Interviewer: The target is small ribosomal subunit protein bS16 from Sandaracinaceae: MVKIRLARAGSKKRPFYHIVVTDKQNARDGRFIEQIGLYDPSKPDADARVDQDRMAYWVGVGAQVSPRVLKVSRAAAGAQAQA

The starting antibody Fv, numbered sequentially along each chain, is: VH: DVQLQESGPSLVKPSQTLSLTCSVTGDLDIFVLWSWIRKFPGNRLEYMGYVTYSGKTTYNPSLKSRISITRDTSKNQYYLDLNSVTTEDTATYYCANFPDAYWGQGTLVTVSA VL: DIVLTQSPATLSVTPGNSVSLSCRASQSVSKFLHWYQQKSHESPRLLIKAASQLESGIPSRFSGSGSGTDFTLSINSVETEDFGMYFCQQVKESSSTFGGGTKLEIK

This is the structural model for those sequences.
């Protein structure tokens, strides 16, 4: 099962997340298929960096998206469309 | 619910451009691959390519020199242009949206002199 | 090009029996493979995505298995409505490809 999820990064004082595509069976090995974004929870969701075309590709092939990633990605896409 | 409908000519002459429109009704997610697929006589399916909401495209390499897929998000439409057609391009053409796998009903396009 | 080879080309079955349809890829596609059903004069219908994920509204008698290069679509207790064409599609590469199909017909 392919998933798009947050992977913790940064430090204790400034945690942030990579948005990554993983296979459920490979997630325990620390491997992921692709990094498609960055999310800083201290900033508005619209400021997240999400590769929208890679997101669309993986969603289109059946990847399951965690609810937080979905919310963040939609906010970022809305901000990009206005620019 | 999302519905897709292909429209365009059913007959095209060799060397001309085949142009089709896909009209989408319903709420369209921005994470959709706006795709064109064709089915040849003999039941062979060929994925032609897609365009994303942002306008980026990916094309089947065998068609890359002749194909263009574009979209108009304000009209919920996307388009296929296939240049320099031959009789080998005779097929039923489908538009489809992924991930939810909505397909249009298909439109037969015959390329004949 | 990733080539998908479906076998058999035609499969005759009596309703009530179970069948398995094979799709083999020329190179690994991981789990990025979809299965479709297409009946005469209809558009393709997605059955299984990502090798084994049953699509909403598809009867539970359908199931998918496999990864890498070897994939199977299974239909447990075939019903008369199941006859038609079945296609696999690899979606690992952005330039996707389809298999040649298996025709499921009444014996």
């Amino acid at each position: 099962m392919v998933k798009i999820r947050l992977a913790r990064a940064g430090s204790k004082k400034r945690p942030f997340y990579h948005i990554v595509v993983t296979d459920k069976q490979n997630a325990r090995d620390g491997r992921f298929i692709e990094q498609i974004g960055l999310y800083d929870p201290s900033k508005p969701d619209a400021d997240a960096r999400v590769d929208q075309d890679r997101m669309a590709y993986w969603v289109g092939v059946g990847a399951q998206v965690s609810p937080r990633v979905l919310k963040v990605s939609r906010a970022a896409a809305g901000a990009q469309a206005q620019a | 619910d999302v519905q897709l409908q292909e429209s365009g000519p059913s007959l095209v002459k060799p060397s001309q451009t085949l142009s089709l429109t896909c009209s989408v009704t319903g709420d369209l997610d921005i994470f959709v691959l706006w795709s064109w697929i064709r089915k040849f006589p003999g039941n062979r399916l060929e994925y032609m390519g897609y365009v994303t909401y942002s306008g980026k495209t990916t094309y089947n390499p065998s068609l890359k020199s002749r194909i263009s897929i574009t979209r108009d998000t304000s009209k919920n439409q996307y388009y296929l242009d296939l240049n320099s057609v031959t009789t080998e391009d005779t097929a039923t053409y489908y538009c489809a949206n992924f991930p939810d796998a909505y397909w249009g009903q298909g439109t037969l396009v015959t390329v004949s002199a | 090009d990733i080539v998908l080879t479906q076998s058999p080309a035609t499969l005759s079955v009596t309703p009530g029996n179970s069948v398995s349809l094979s799709c083999r890829a020329s190179q690994s596609v991981s789990k990025f493979l979809h299965w479709y059903q297409q009946k005469s004069h209809e558009s393709p219908r997605l059955l299984i995505k990502a090798a084994s994920q049953l699509e909403s509204g598809i009867p539970s008698r359908f199931s998918g298995s496999g990864s890498g290069t070897d994939f199977t679509l299974s239909i447990n207790s075939v019903e008369t409505e199941d006859f038609g064409m079945y296609f696999c599609q690899q979606v690992k590469e952005s330039s996707s490809t389809f298999g040649g199909g298996t025709k499921l017909e009444i014996k």

Designer: Every structure and mutation effect here comes from computational prediction, not from measurement.

Interviewer: Consider VH P99I. Does it raise, lower or preserve predicted binding?

Designer: Preserves it. In CDR-H3, proline rests against target V59 and G60, whereas isoleucine meets G60 and V61. VH F31 also loses target V59. The contacts shift without evident benefit, so the starting design remains our template.

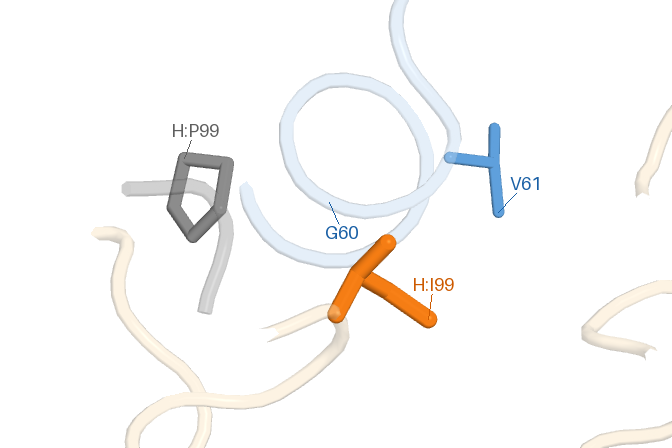
VH P99I near target G60 and V61, with the old binder laid onto the new pose, the old side chain gray, the new orange and target residues blue. These views use one predicted model apiece and draw its polar contacts as dashes; the discussion ignores those that don't recur across predictions.

Interviewer: Does VL V91S with K92E weaken the interaction?

Designer: Yes, the predicted interaction weakens. Both original CDR-L3 residues make backbone hydrogen bonds to target Y57, and the valine touches target V61. Losing that hydrophobic contact may matter, but this candidate cannot be placed reliably, so the cause stays open.

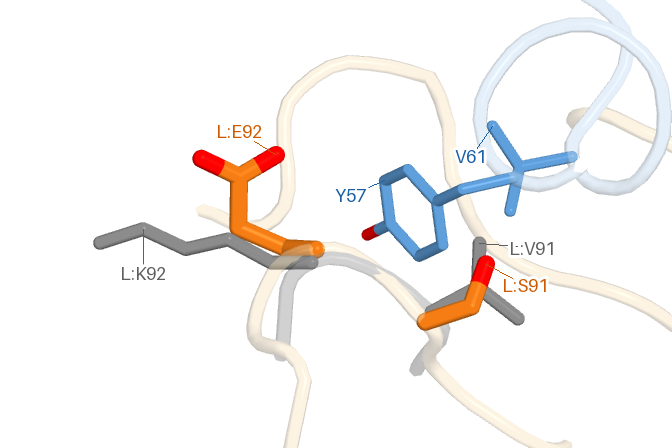
VL V91S and K92E with target Y57 and V61.

Interviewer: What does VL H34W do to affinity?

Designer: Nothing meaningful; computed affinity holds steady. Either ring at this CDR-L1 position lies against target V61. VH L33 gains contact with target G60, but the template keeps its histidine.

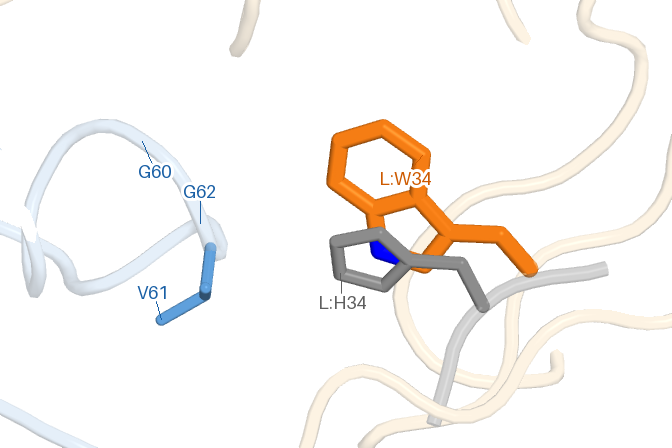
VL H34W beside target G60, V61 and G62.

Interviewer: Would VL V91L tighten or loosen the grip?

Designer: Tighten it, the model predicts. Leucine keeps valine's backbone bond to target Y57 and its contact with V61. VL E93 gains a salt bridge to target R54 and takes over VL K92's backbone bonding to Y57, while VH L33 reaches target G60. The longer side chain may seat the loop more favorably. This becomes the template.

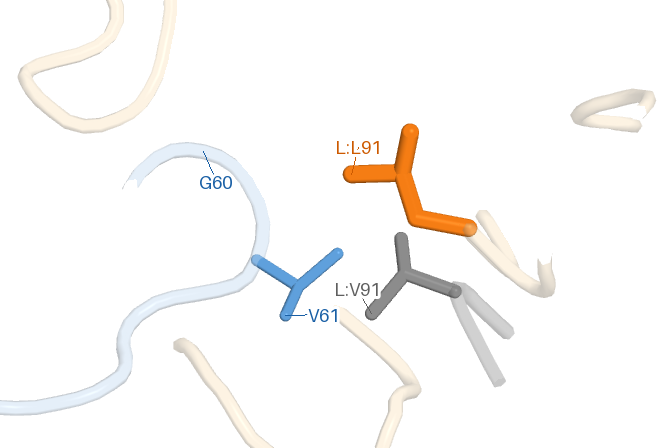
VL V91L beside target G60 and V61.

Interviewer: Before I order VH T52I with VL L91Y, does the pair hurt binding?

Designer: Yes, predicted binding suffers badly, and no reliable pose emerges. Isoleucine lacks the hydroxyl with which this CDR-H2 threonine can hydrogen-bond to target D53, and tyrosine may be too bulky where leucine meets target V61. Either mutation could be responsible.

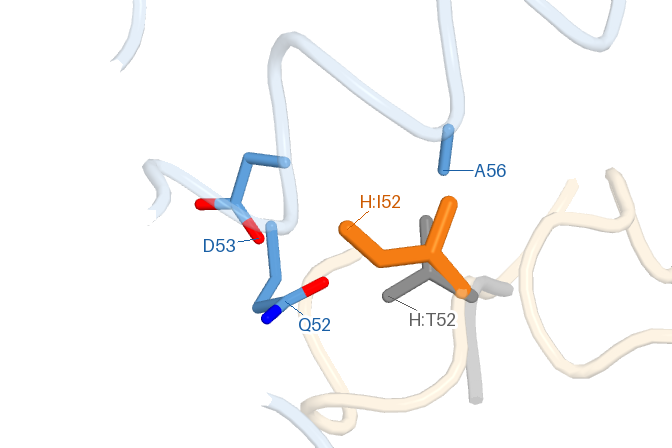
VH T52I with target Q52, D53 and A56.

Interviewer: Does VH F31Q with VL E93P weaken or strengthen the grip?

Designer: Weakens it, in the prediction. The CDR-H1 phenylalanine nestles against target M55, V59, L70 and S73, a largely hydrophobic patch, while glutamine finds no lasting partner. Proline touches target Y57, G60 and V61 but gives up glutamate's salt bridge to R54 and backbone bond to Y57. The pose also moves, making the two effects harder to separate.

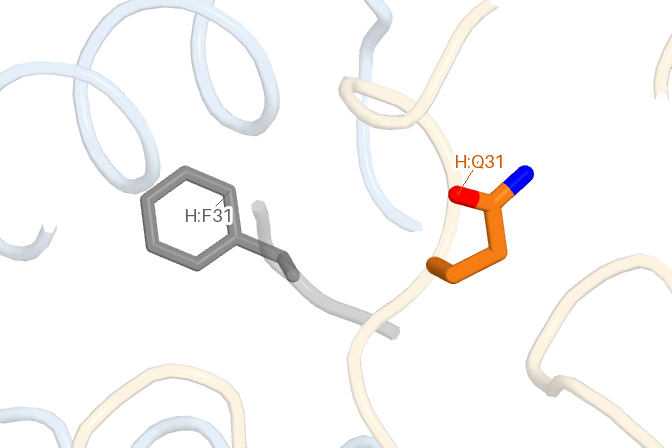
VH F31Q, with the old binder laid onto the new pose and no target residue close enough to draw.

Interviewer: Consider VH Y53P with VL K92D. Does binding rise, fall or hold?

Designer: It is predicted to rise. The CDR-H2 tyrosine has no consistent contact, whereas proline fits against target Q52, D53 and A56 on a helix. VL position 92 only grazes target Y57 either way. New hydrogen bonds join the VH S54 backbone to target D53, and VL H34 to the backbone of target G60, which VL L91 now touches too. VH F31, L33 and K56 lose some contact. Proline may shape the loop to suit the helix, though its effect isn't isolated. Both mutations enter the template.

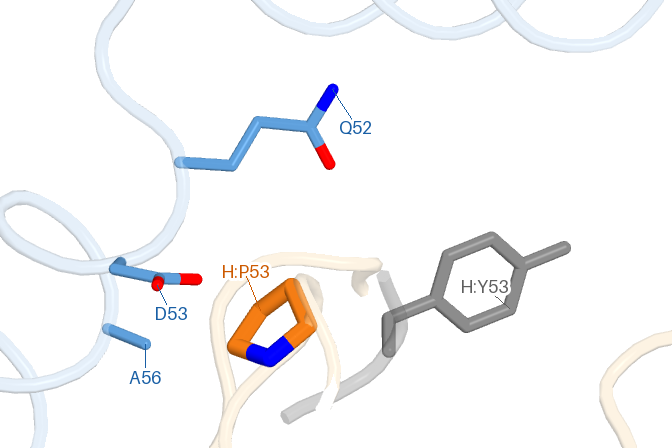
VH Y53P beside target Q52, D53 and A56.

Interviewer: Does VH F31I with VL Q53V weaken the interaction?

Designer: Yes, the modelled interaction weakens. Phenylalanine now spans target Q52, M55, A56 and S73, and isoleucine retains only M55. In CDR-L2, glutamine hydrogen-bonds to target Q64 and the G62 backbone, while nonpolar valine merely brushes Q64. Both losses could contribute.

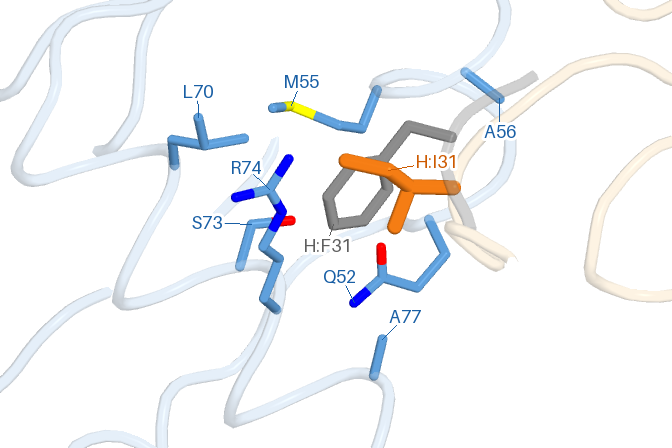
VH F31I amid target residues including Q52, M55, A56 and S73.

Interviewer: What does VH P53R with VL K31L do to affinity?

Designer: Lowers it, by prediction. Arginine leaves proline's place against target Q52, D53 and A56 and only skims A77 and A81. The CDR-L1 leucine grazes target M1, where lysine has no regular partner. Despite gains at VH K56 and VL E93, the recently acquired hydrogen bonds from VH S54 and VL H34 disappear, consistent with proline supporting that arrangement.

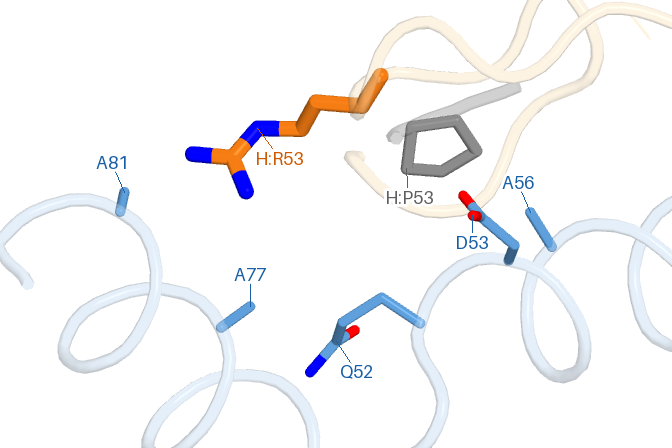
VH P53R with target Q52, D53, A56, A77 and A81.

Interviewer: Would VH P99E tighten or loosen the grip?

Designer: It is expected to loosen it. Glutamate keeps proline's contact with target V59 but loses G60. VL L91 slips off target G60 and V61, though it regains a backbone bond to Y57. A carboxylate probably suits this uncharged patch poorly, since it sheds water without finding a positive partner.

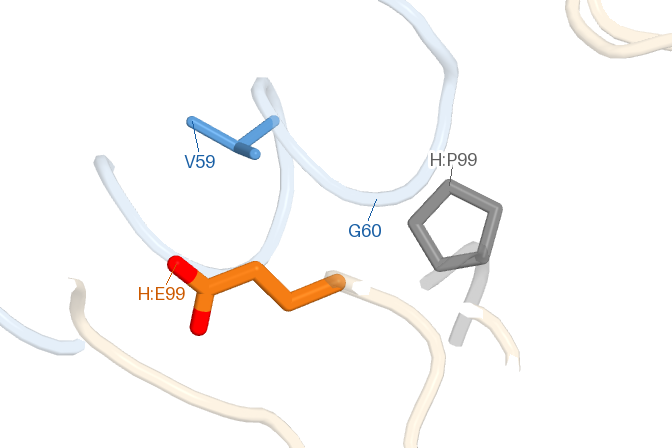
VH P99E near target V59 and G60, with the old binder laid onto the new pose.

Interviewer: Before VH L33V goes on the order sheet, does it hurt binding?

Designer: Yes, computed binding suffers. This CDR-H1 leucine reaches target A56 and Y57, while valine scarcely reaches A56, and VL L91 loses target G60. Both side chains are hydrophobic, so valine is probably just too short.

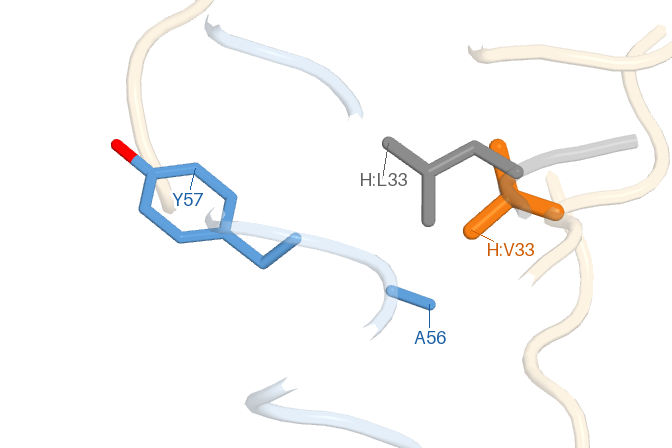
VH L33V beside target A56 and Y57.

Interviewer: Can you tell me whether VL L91F with E93S weakens or strengthens the grip?

Designer: Weakens it, according to the model. Phenylalanine keeps leucine's contact with target V61 but not G60. Serine cannot replace glutamate's salt bridge to target R54 and hardly meets Y57. VL H34 also loses its bond to target G60. The lost charge, the rigid ring or both may be at fault.

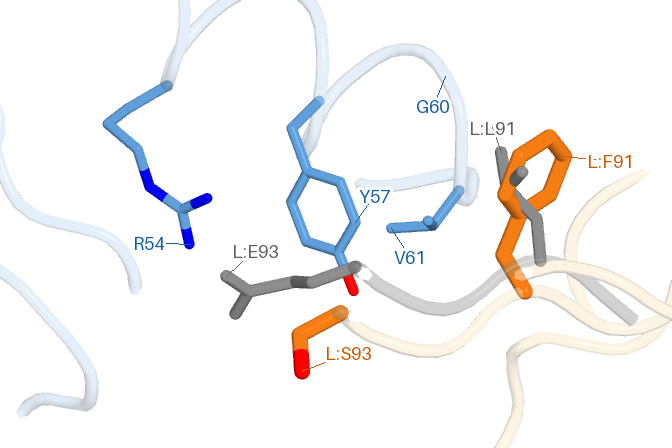
VL L91F and E93S with target R54, Y57, G60 and V61.

Interviewer: Consider VH F31L with F98T. Does this candidate raise, lower or preserve binding?

Designer: Preserves it, as predicted. Leucine keeps target Q52 and trades M55, A56 and S73 for A77. At VH position 98, in CDR-H3, either residue only brushes target G60, which VL L91 loses. The contacts don't explain why these losses are tolerated. The template stays.

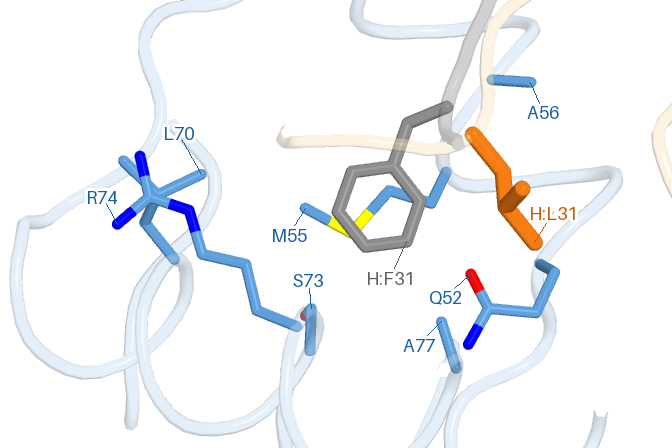
VH F31L amid target residues including Q52, M55, A56, S73 and A77.

Interviewer: Does VH P99G weaken the interaction?

Designer: No, the predicted interaction tightens. Glycine gives up proline's packing against target V59 and G60, just grazing the latter. However, VH F98 now settles against target Y57, and VL L91 exchanges its contact with target G60 for a backbone bond to Y57. Glycine's flexibility or small size may let its neighbors fit better. This becomes the template.

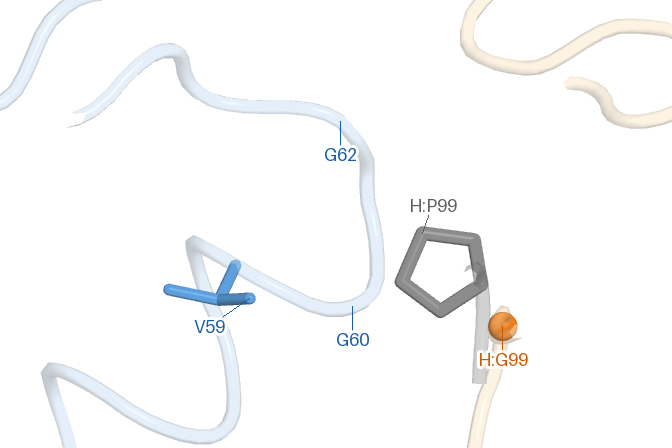
VH P99G near target V59, G60 and G62.

Interviewer: What does VH F31L with VL L91M do to affinity?

Designer: Nothing meaningful; modelled affinity holds steady. The VH leucine retains target Q52 and A77 but loses M55 and A56. Methionine keeps the backbone bond to target Y57 and adds V61, while VH F98 gains target G60 and V61. Gains and losses may cancel, and neither mutation is kept.

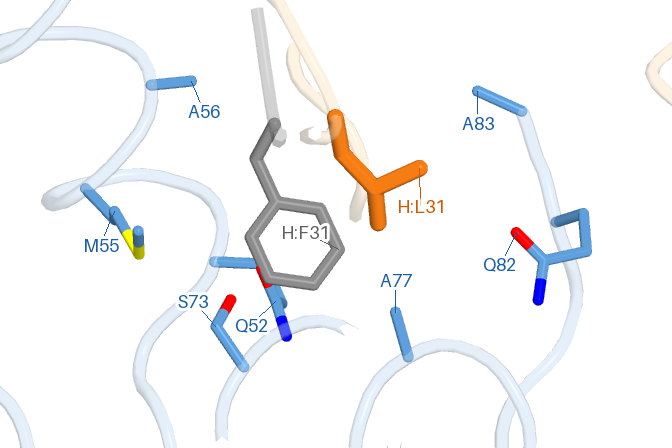
VH F31L with target residues including Q52, M55, A56 and A77.

Interviewer: Which candidate is best overall?

Designer: The one carrying VH Y53P and P99G with VL V91L and K92D. It is predicted to bind far better than the start, with moderate confidence in its interface: VH: DVQLQESGPSLVKPSQTLSLTCSVTGDLDIFVLWSWIRKFPGNRLEYMGYVTPSGKTTYNPSLKSRISITRDTSKNQYYLDLNSVTTEDTATYYCANFGDAYWGQGTLVTVSA VL: DIVLTQSPATLSVTPGNSVSLSCRASQSVSKFLHWYQQKSHESPRLLIKAASQLESGIPSRFSGSGSGTDFTLSINSVETEDFGMYFCQQLDESSSTFGGGTKLEIK

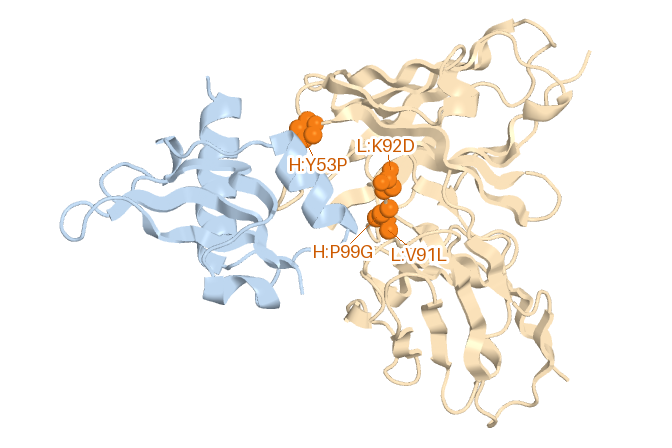
The final complex, with the target pale blue, the binder pale orange and side chains that differ from the start as orange spheres.

Interviewer: So what does this target want from a binder?

Designer: The predictions favor a close fit along the target helix from Q52 to V61. Hydrophobic contact comes from VH I30, F31, L33 and F98 and from VL F32. VH 33 seems to need leucine's reach, VL 91 prefers leucine to valine, and VH 99 does best with glycine. Paired mutations point to proline at VH 53 and suggest that leucine at VH 31 and methionine at VL 91 are tolerated.

Around that core, the favored design supplies polar partners: VH T52 and S54 for target D53, VL H34 for target G60, and VL Q53 for target G62 and Q64. Acidic VH D29 and VL E93 pair with target R74 and R54, respectively.

The predictions argue against glutamate at VH 99 and valine at VH 33. Less certainly, because the mutations come in pairs, they disfavor serine or aromatic rings at VL 91, glutamine or isoleucine at VH 31, arginine at VH 53, and removing the polar contacts of VH T52, VL Q53 or VL E93.